# Editing a nanobody against an Azospirillum chemotaxis protein

The target is a chemotaxis protein from Azospirillum, possibly a single domain of it: MAATASATRYVIFSVSGRTLALPADSVRRFLPLPQLDRPPAAPAVVAGLFRYQGRAVPVLRLDLLFGFDAATPELYAPLFLTDWDNRPLALLADRVFNILPIPDAERTAADPGLTFNGCAVATIPHGGPHDGGTATVIDPSRLLTEAEGRLLAAFQAMADERLARLGAPEPAGDPAGHPAEGAAEAAR

The starting binder is a nanobody (VHH) of 117 residues: EVQLVESGGGLVQPGGSLRLSCAASGGTLSLDGVGWFRQAPGKEREFVAAIRWLFGTTAYADSVKGRFTISADNSKNTAYLQMNSLKPEDTAVYYCAKFSNLEWSDWGQGTLVTVSS

Numbering runs sequentially along each chain rather than by an antibody scheme. Every structure and binding effect described here is computed, not measured.

The site is largely hydrophobic. On the target, the binder's CDR2 meets A44, V45, L64 and a helix carrying E148, L151 and L152. CDR3 lies along target residues F66 to F68 and L114 to F116, and reaches strand residues R18, T136 and I138. Each variant is built on and compared with the best design so far, called the template.

## 1. R52K and N101K

With R52K in CDR2 and N101K in CDR3, predicted affinity is lower, and the starting design remains the template.

Binder R52 rests on target F116, forms a salt bridge with E148 and hydrogen bonds to the backbone of L143. Lysine keeps the first two interactions but loses the third, plausibly because its single amino group cannot span as many partners as a guanidinium. Binder K101 keeps the backbone hydrogen bonds to target F66 and G67 but loses the one to R18, near which a positive charge may be unwelcome. Either edit could be responsible.

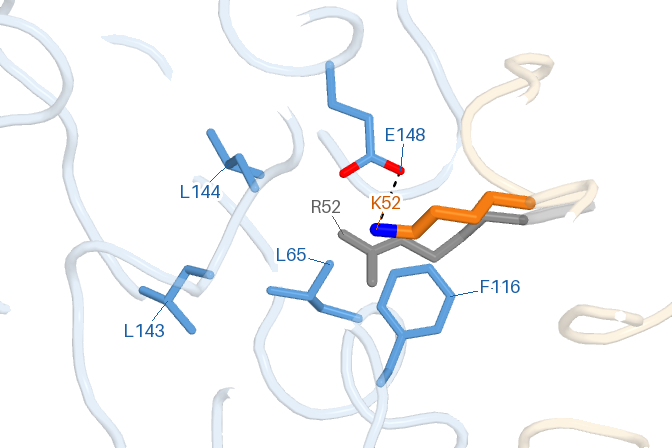
R52K near target F116, L143 and E148, with the old side chain in gray, the new one in orange and target residues in blue. Dashes in these pictures mark polar contacts in a single prediction; the discussion ignores those that don't recur across predictions.

## 2. R52N and L102M

Combining R52N in CDR2 with L102M in CDR3 gives a variant that is far inferior by the score.

No reliable binding pose emerges, so we can reason only from the template. Asparagine is neutral and much shorter than arginine, and cannot make the salt bridge to target E148. Binder L102 sits among target F66, F68, A120, T136 and I138, where methionine offers similar chemistry in a different shape. The pair does not tell us what each edit costs.

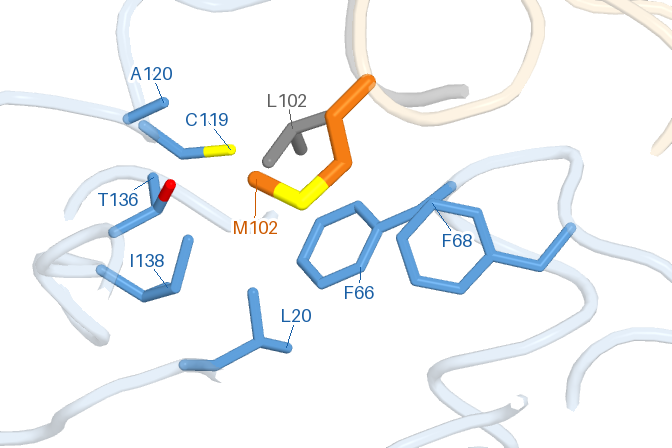
L102M among target F66, F68, A120, T136 and I138.

## 3. L102Y

L102Y, in CDR3, makes predicted affinity much lower.

The variant cannot be placed on the target with confidence. Leucine occupies a mostly nonpolar pocket while its backbone hydrogen bonds to target F66. A rigid ring tipped with a hydroxyl is probably too long to take its place comfortably.

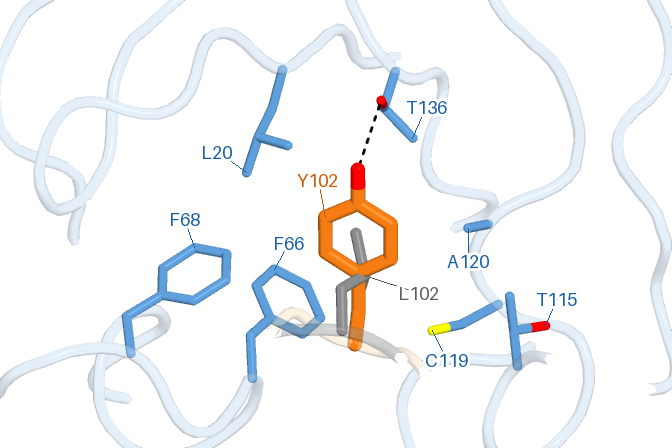
L102Y beside target L20, F66, F68 and T136.

## 4. N101Y

The neighbouring CDR3 edit N101Y is far inferior by the score.

Again the modelled complex is uncertain. Binder N101 touches target F68, and its hydrogen bonds to R18, F66 and G67 all use its backbone. Tyrosine has the same backbone atoms, but its bulk may keep them from reaching their partners. Even a residue that bonds through its backbone can have limited room for a side chain.

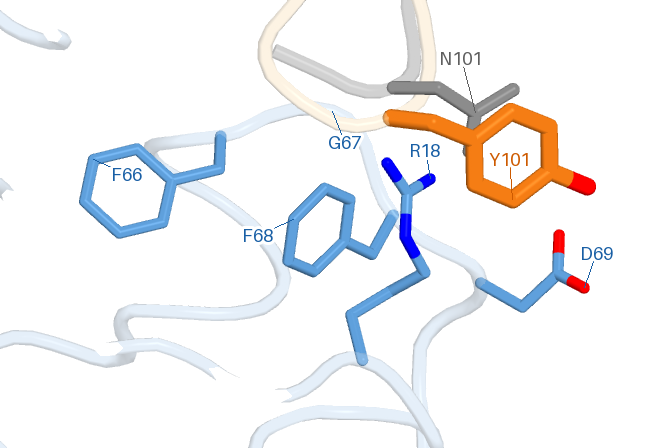
N101Y near target R18, F66, G67 and F68.

## 5. L102R

When CDR3 carries L102R, predicted affinity falls far below the template's.

There is no dependable pose to inspect. Arginine would bring a long, charged side chain into the pocket lined by target F66, F68 and I138, with positive R18 nearby. Burying a charge without a partner is costly, which likely adds to a poor fit in shape.

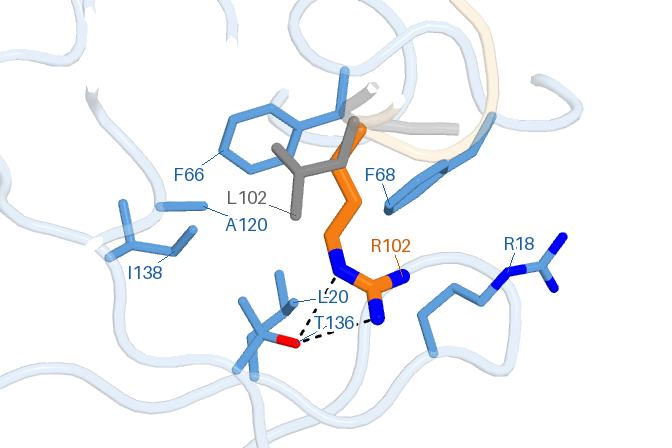
L102R with target R18, F66, F68 and I138.

## 6. F55L

F55L, in CDR2, is inferior by the score, so the starting design is still the template.

The ring of binder F55 lies against target P43, V45, L65, L144, E148, L151 and L152. Leucine reaches only V45 and E148. Next door, binder L54 also loses its backbone hydrogen bonds to target A44 and V45 and its packing on A44. Being hydrophobic is evidently not enough: the broad ring seems to fill this hollow and steady the adjoining backbone.

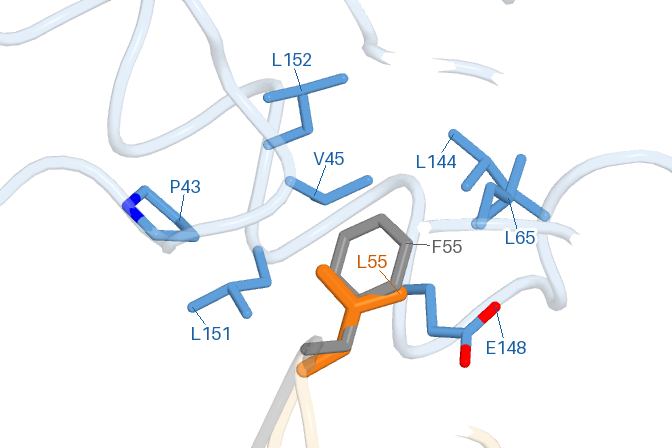
F55L amid target P43, V45, L65, L144, L151 and L152.

## 7. G33A and F99Y

G33A in CDR1 together with F99Y in CDR3 gives higher predicted affinity, and both edits enter the template.

Binder G33 has no persistent contact, whereas the methyl of alanine reaches target F116. Binder Y99 keeps phenylalanine's packing on target T115 and F116 and adds a hydrogen bond to the F116 backbone, although contact with F66 drops out of this model. Elsewhere, binder L102 trades target A120 for T115, and binder L54 loses its packing on target A44 and its backbone bond to V45.

Both edits engage target F116 more closely, which may outweigh the losses. Neither can be credited alone.

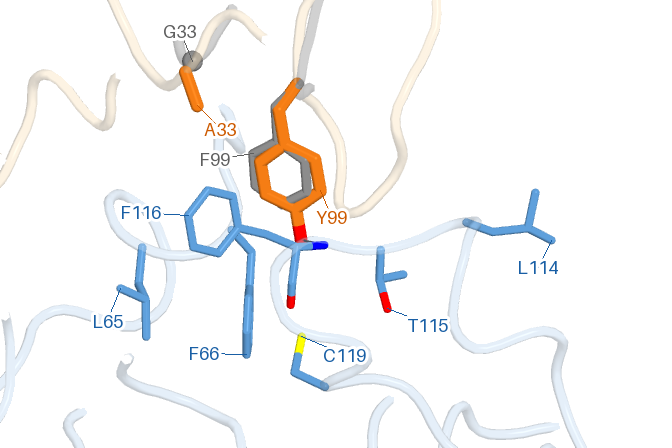
F99Y and G33A around target F66, T115 and F116.

## 8. L102M

On its own, the CDR3 edit L102M has lower predicted affinity than the new template and is not kept.

Methionine retains the backbone bond to target F66 and the packing on F66, F68 and I138, while exchanging T115 for L20. In CDR2, binder R52 gains a hydrogen bond to the target L65 backbone, and binder L54 loses its backbone bond to target A44. These mixed changes do not clearly explain the result. Branched leucine may simply fit better than a longer, more flexible chain.

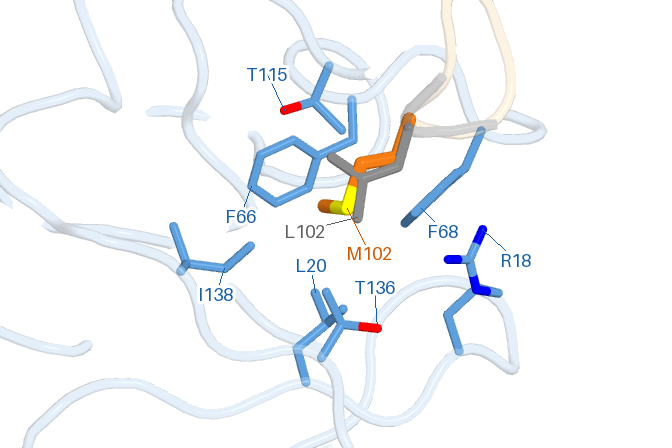
L102M next to target L20, F66, F68, T115 and I138.

## 9. L54V

L54V, in CDR2, is superior by the score and is carried forward.

In the template, binder L54 touches target L64 and makes a backbone hydrogen bond to A44. Valine keeps both, restores the backbone bond to V45 and packs against that residue too. Valine is shorter and favors an extended backbone, so it may let the two chains pair more closely.

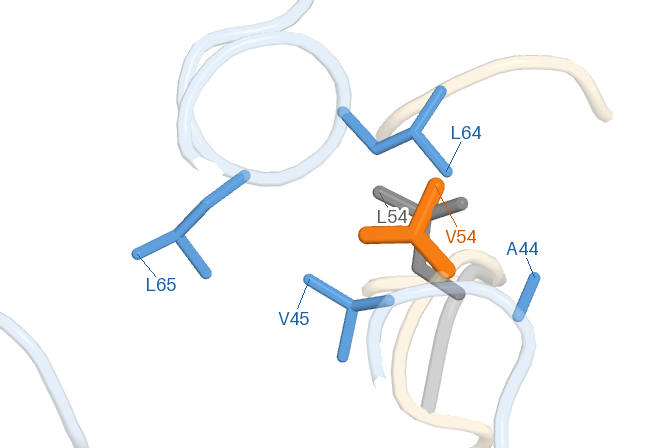
L54V alongside target A44, V45 and L64.

## 10. Y99D

Predicted affinity is much lower with Y99D in CDR3.

In the current template's model, binder Y99 packs against target F66, T115 and F116 and hydrogen bonds to the F116 backbone. Aspartate only grazes F116. In CDR2, binder R52 also loses contact with target L65, and binder F55 with target L151. A short, charged group probably leaves this aromatic patch uncovered and loosens the surrounding interface.

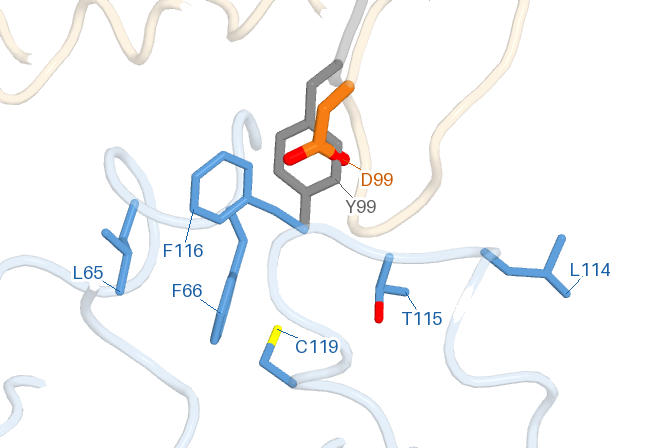
Y99D facing target F66, T115 and F116.

## 11. A50K and R52W

Two CDR2 edits, A50K and R52W, together leave the variant far inferior by the score.

The prediction settles on no trustworthy pose. Binder A50 and R52 both lie against target F116. Lysine may crowd the space that alanine occupies, and tryptophan cannot replace arginine's salt bridge to target E148. Their effects cannot be separated here.

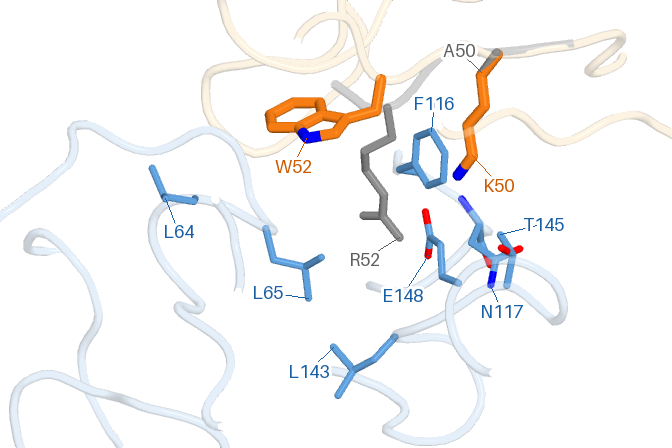
R52W and A50K, laid onto the template's pose, near target F116, L143 and E148.

## 12. F55N and T57N

With F55N and T57N, both in CDR2, predicted affinity is far lower.

How this variant would sit on the target is unclear. Asparagine at binder position 55 puts a small polar group in the hydrophobic hollow, and since even leucine is inferior there, this edit is a likely contributor. Binder T57 touches and hydrogen bonds to target E148. Whether asparagine could do that job remains open.

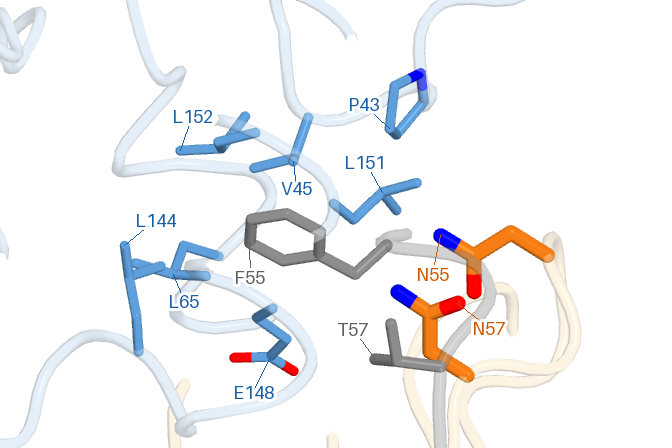
F55N and T57N, laid onto the template's pose, by target V45, L65, E148 and L151.

## 13. R52H

The single CDR2 edit R52H is far inferior by the score.

It yields no convincing complex, and this time the loss belongs to binder position 52 alone. Histidine is shorter than arginine and mostly uncharged at neutral pH, so it is unlikely to link target E148 with the L143 backbone. Reach and positive charge both appear to matter, consistent with the milder loss in the lysine variant.

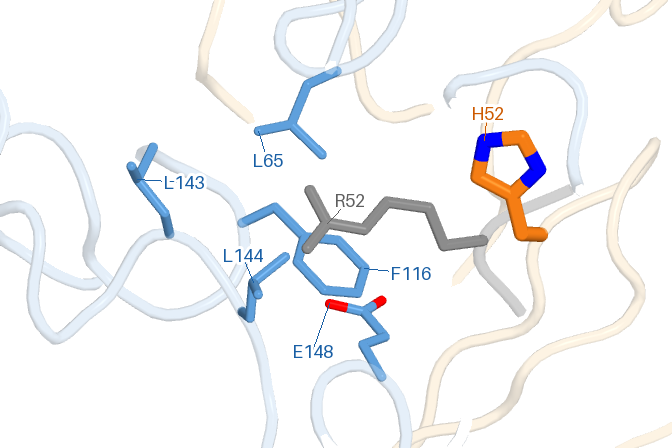
R52H, laid onto the template's pose, with target F116, L143 and E148.

## 14. D32A

D32A, in CDR1, gives higher predicted affinity and becomes part of the template.

Binder D32 lies against target G67 with no salt bridge or hydrogen bond. Alanine only brushes target L64 and G67, while binder N101 regains contact with target F68. The contacts explain little of the gain. One possibility is that the edit removes a carboxylate that sheds water on binding and gets nothing in return.

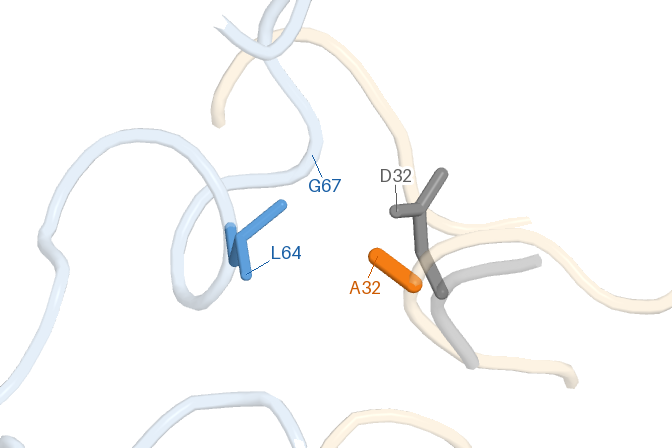
D32A close to target L64 and G67.

## 15. L102Y

On the updated template, L102Y in CDR3 is far inferior by the score, as it was on the starting design.

This time there is a pose to read. Tyrosine keeps the backbone bond to target F66, packs on R18, L20, F66, F68 and T136, and hydrogen bonds to R18 and T136. However, it gives up T115 and I138, and binder N101 loses its backbone bond to target R18. The new hydrogen bonds apparently cannot make up for leucine's fit in the pocket.

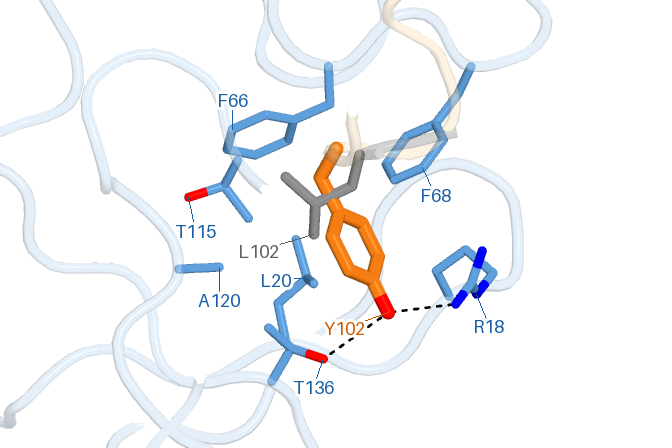
L102Y among target R18, L20, F66, F68 and T136.

## 16. R52L and Y99V

Pairing R52L in CDR2 with Y99V in CDR3 leaves predicted affinity much lower, and the template is unchanged.

No credible pose is found. Leucine cannot form arginine's polar links to target L143 and E148, and valine lacks tyrosine's ring and hydroxyl. Both edits alter residues resting on target F116, and either or both could account for the loss.

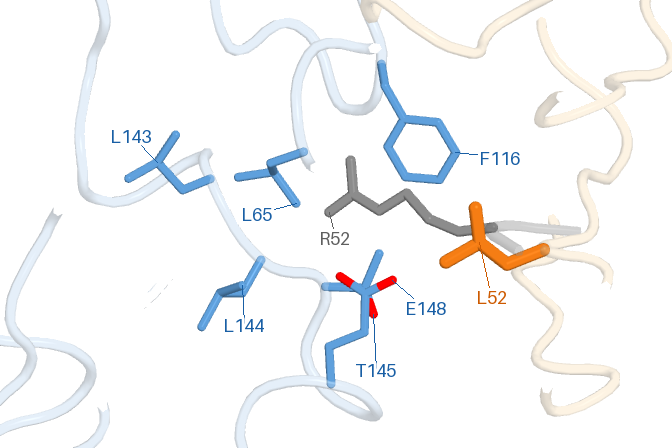
R52L, laid onto the template's pose, near target F116, L143 and E148.

## What this target wants from a binder

The best design overall carries D32A, G33A, L54V and F99Y: EVQLVESGGGLVQPGGSLRLSCAASGGTLSLAAVGWFRQAPGKEREFVAAIRWVFGTTAYADSVKGRFTISADNSKNTAYLQMNSLKPEDTAVYYCAKYSNLEWSDWGQGTLVTVSS

Its predicted affinity is far higher than the starting design's, and its interface is modelled with confidence.

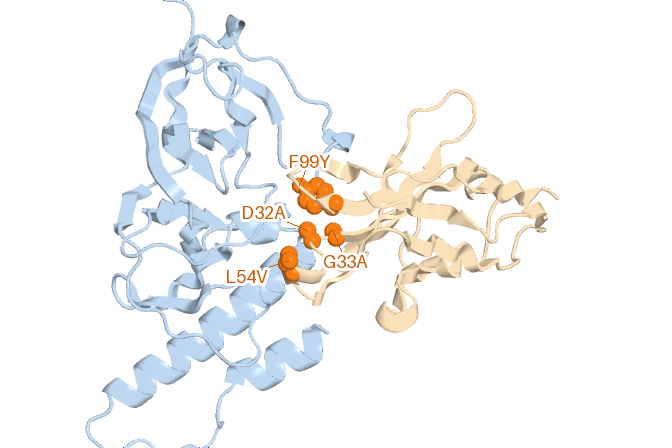
The whole final complex, with the target in pale blue, the binder in pale orange and side chains that differ from the start as orange spheres.

In CDR2, the predictions favor arginine at 52 to link target E148 and the L143 backbone, valine at 54 to pair with target A44 and V45, and phenylalanine at 55 to fill the hydrophobic hollow. Binder T57 adds a hydrogen bond to target E148, though it is never edited alone.

Around target F116, they favor an aromatic residue at binder position 99, best seen as tyrosine combined with alanine at 33. Binder A50 and the untested W104 complete this cluster. Further along CDR3, compact N101 and branched L102 suit backbone pairing with target F66 and G67, with leucine filling the adjacent pocket. At binder position 32, alanine is preferred to aspartate.

The predictions argue against replacing binder R52, shrinking the rings at 55 or 99, adding bulk at 101, and placing a longer, aromatic or charged side chain at 102. The gains they favor come from modest edits that leave these anchors in place.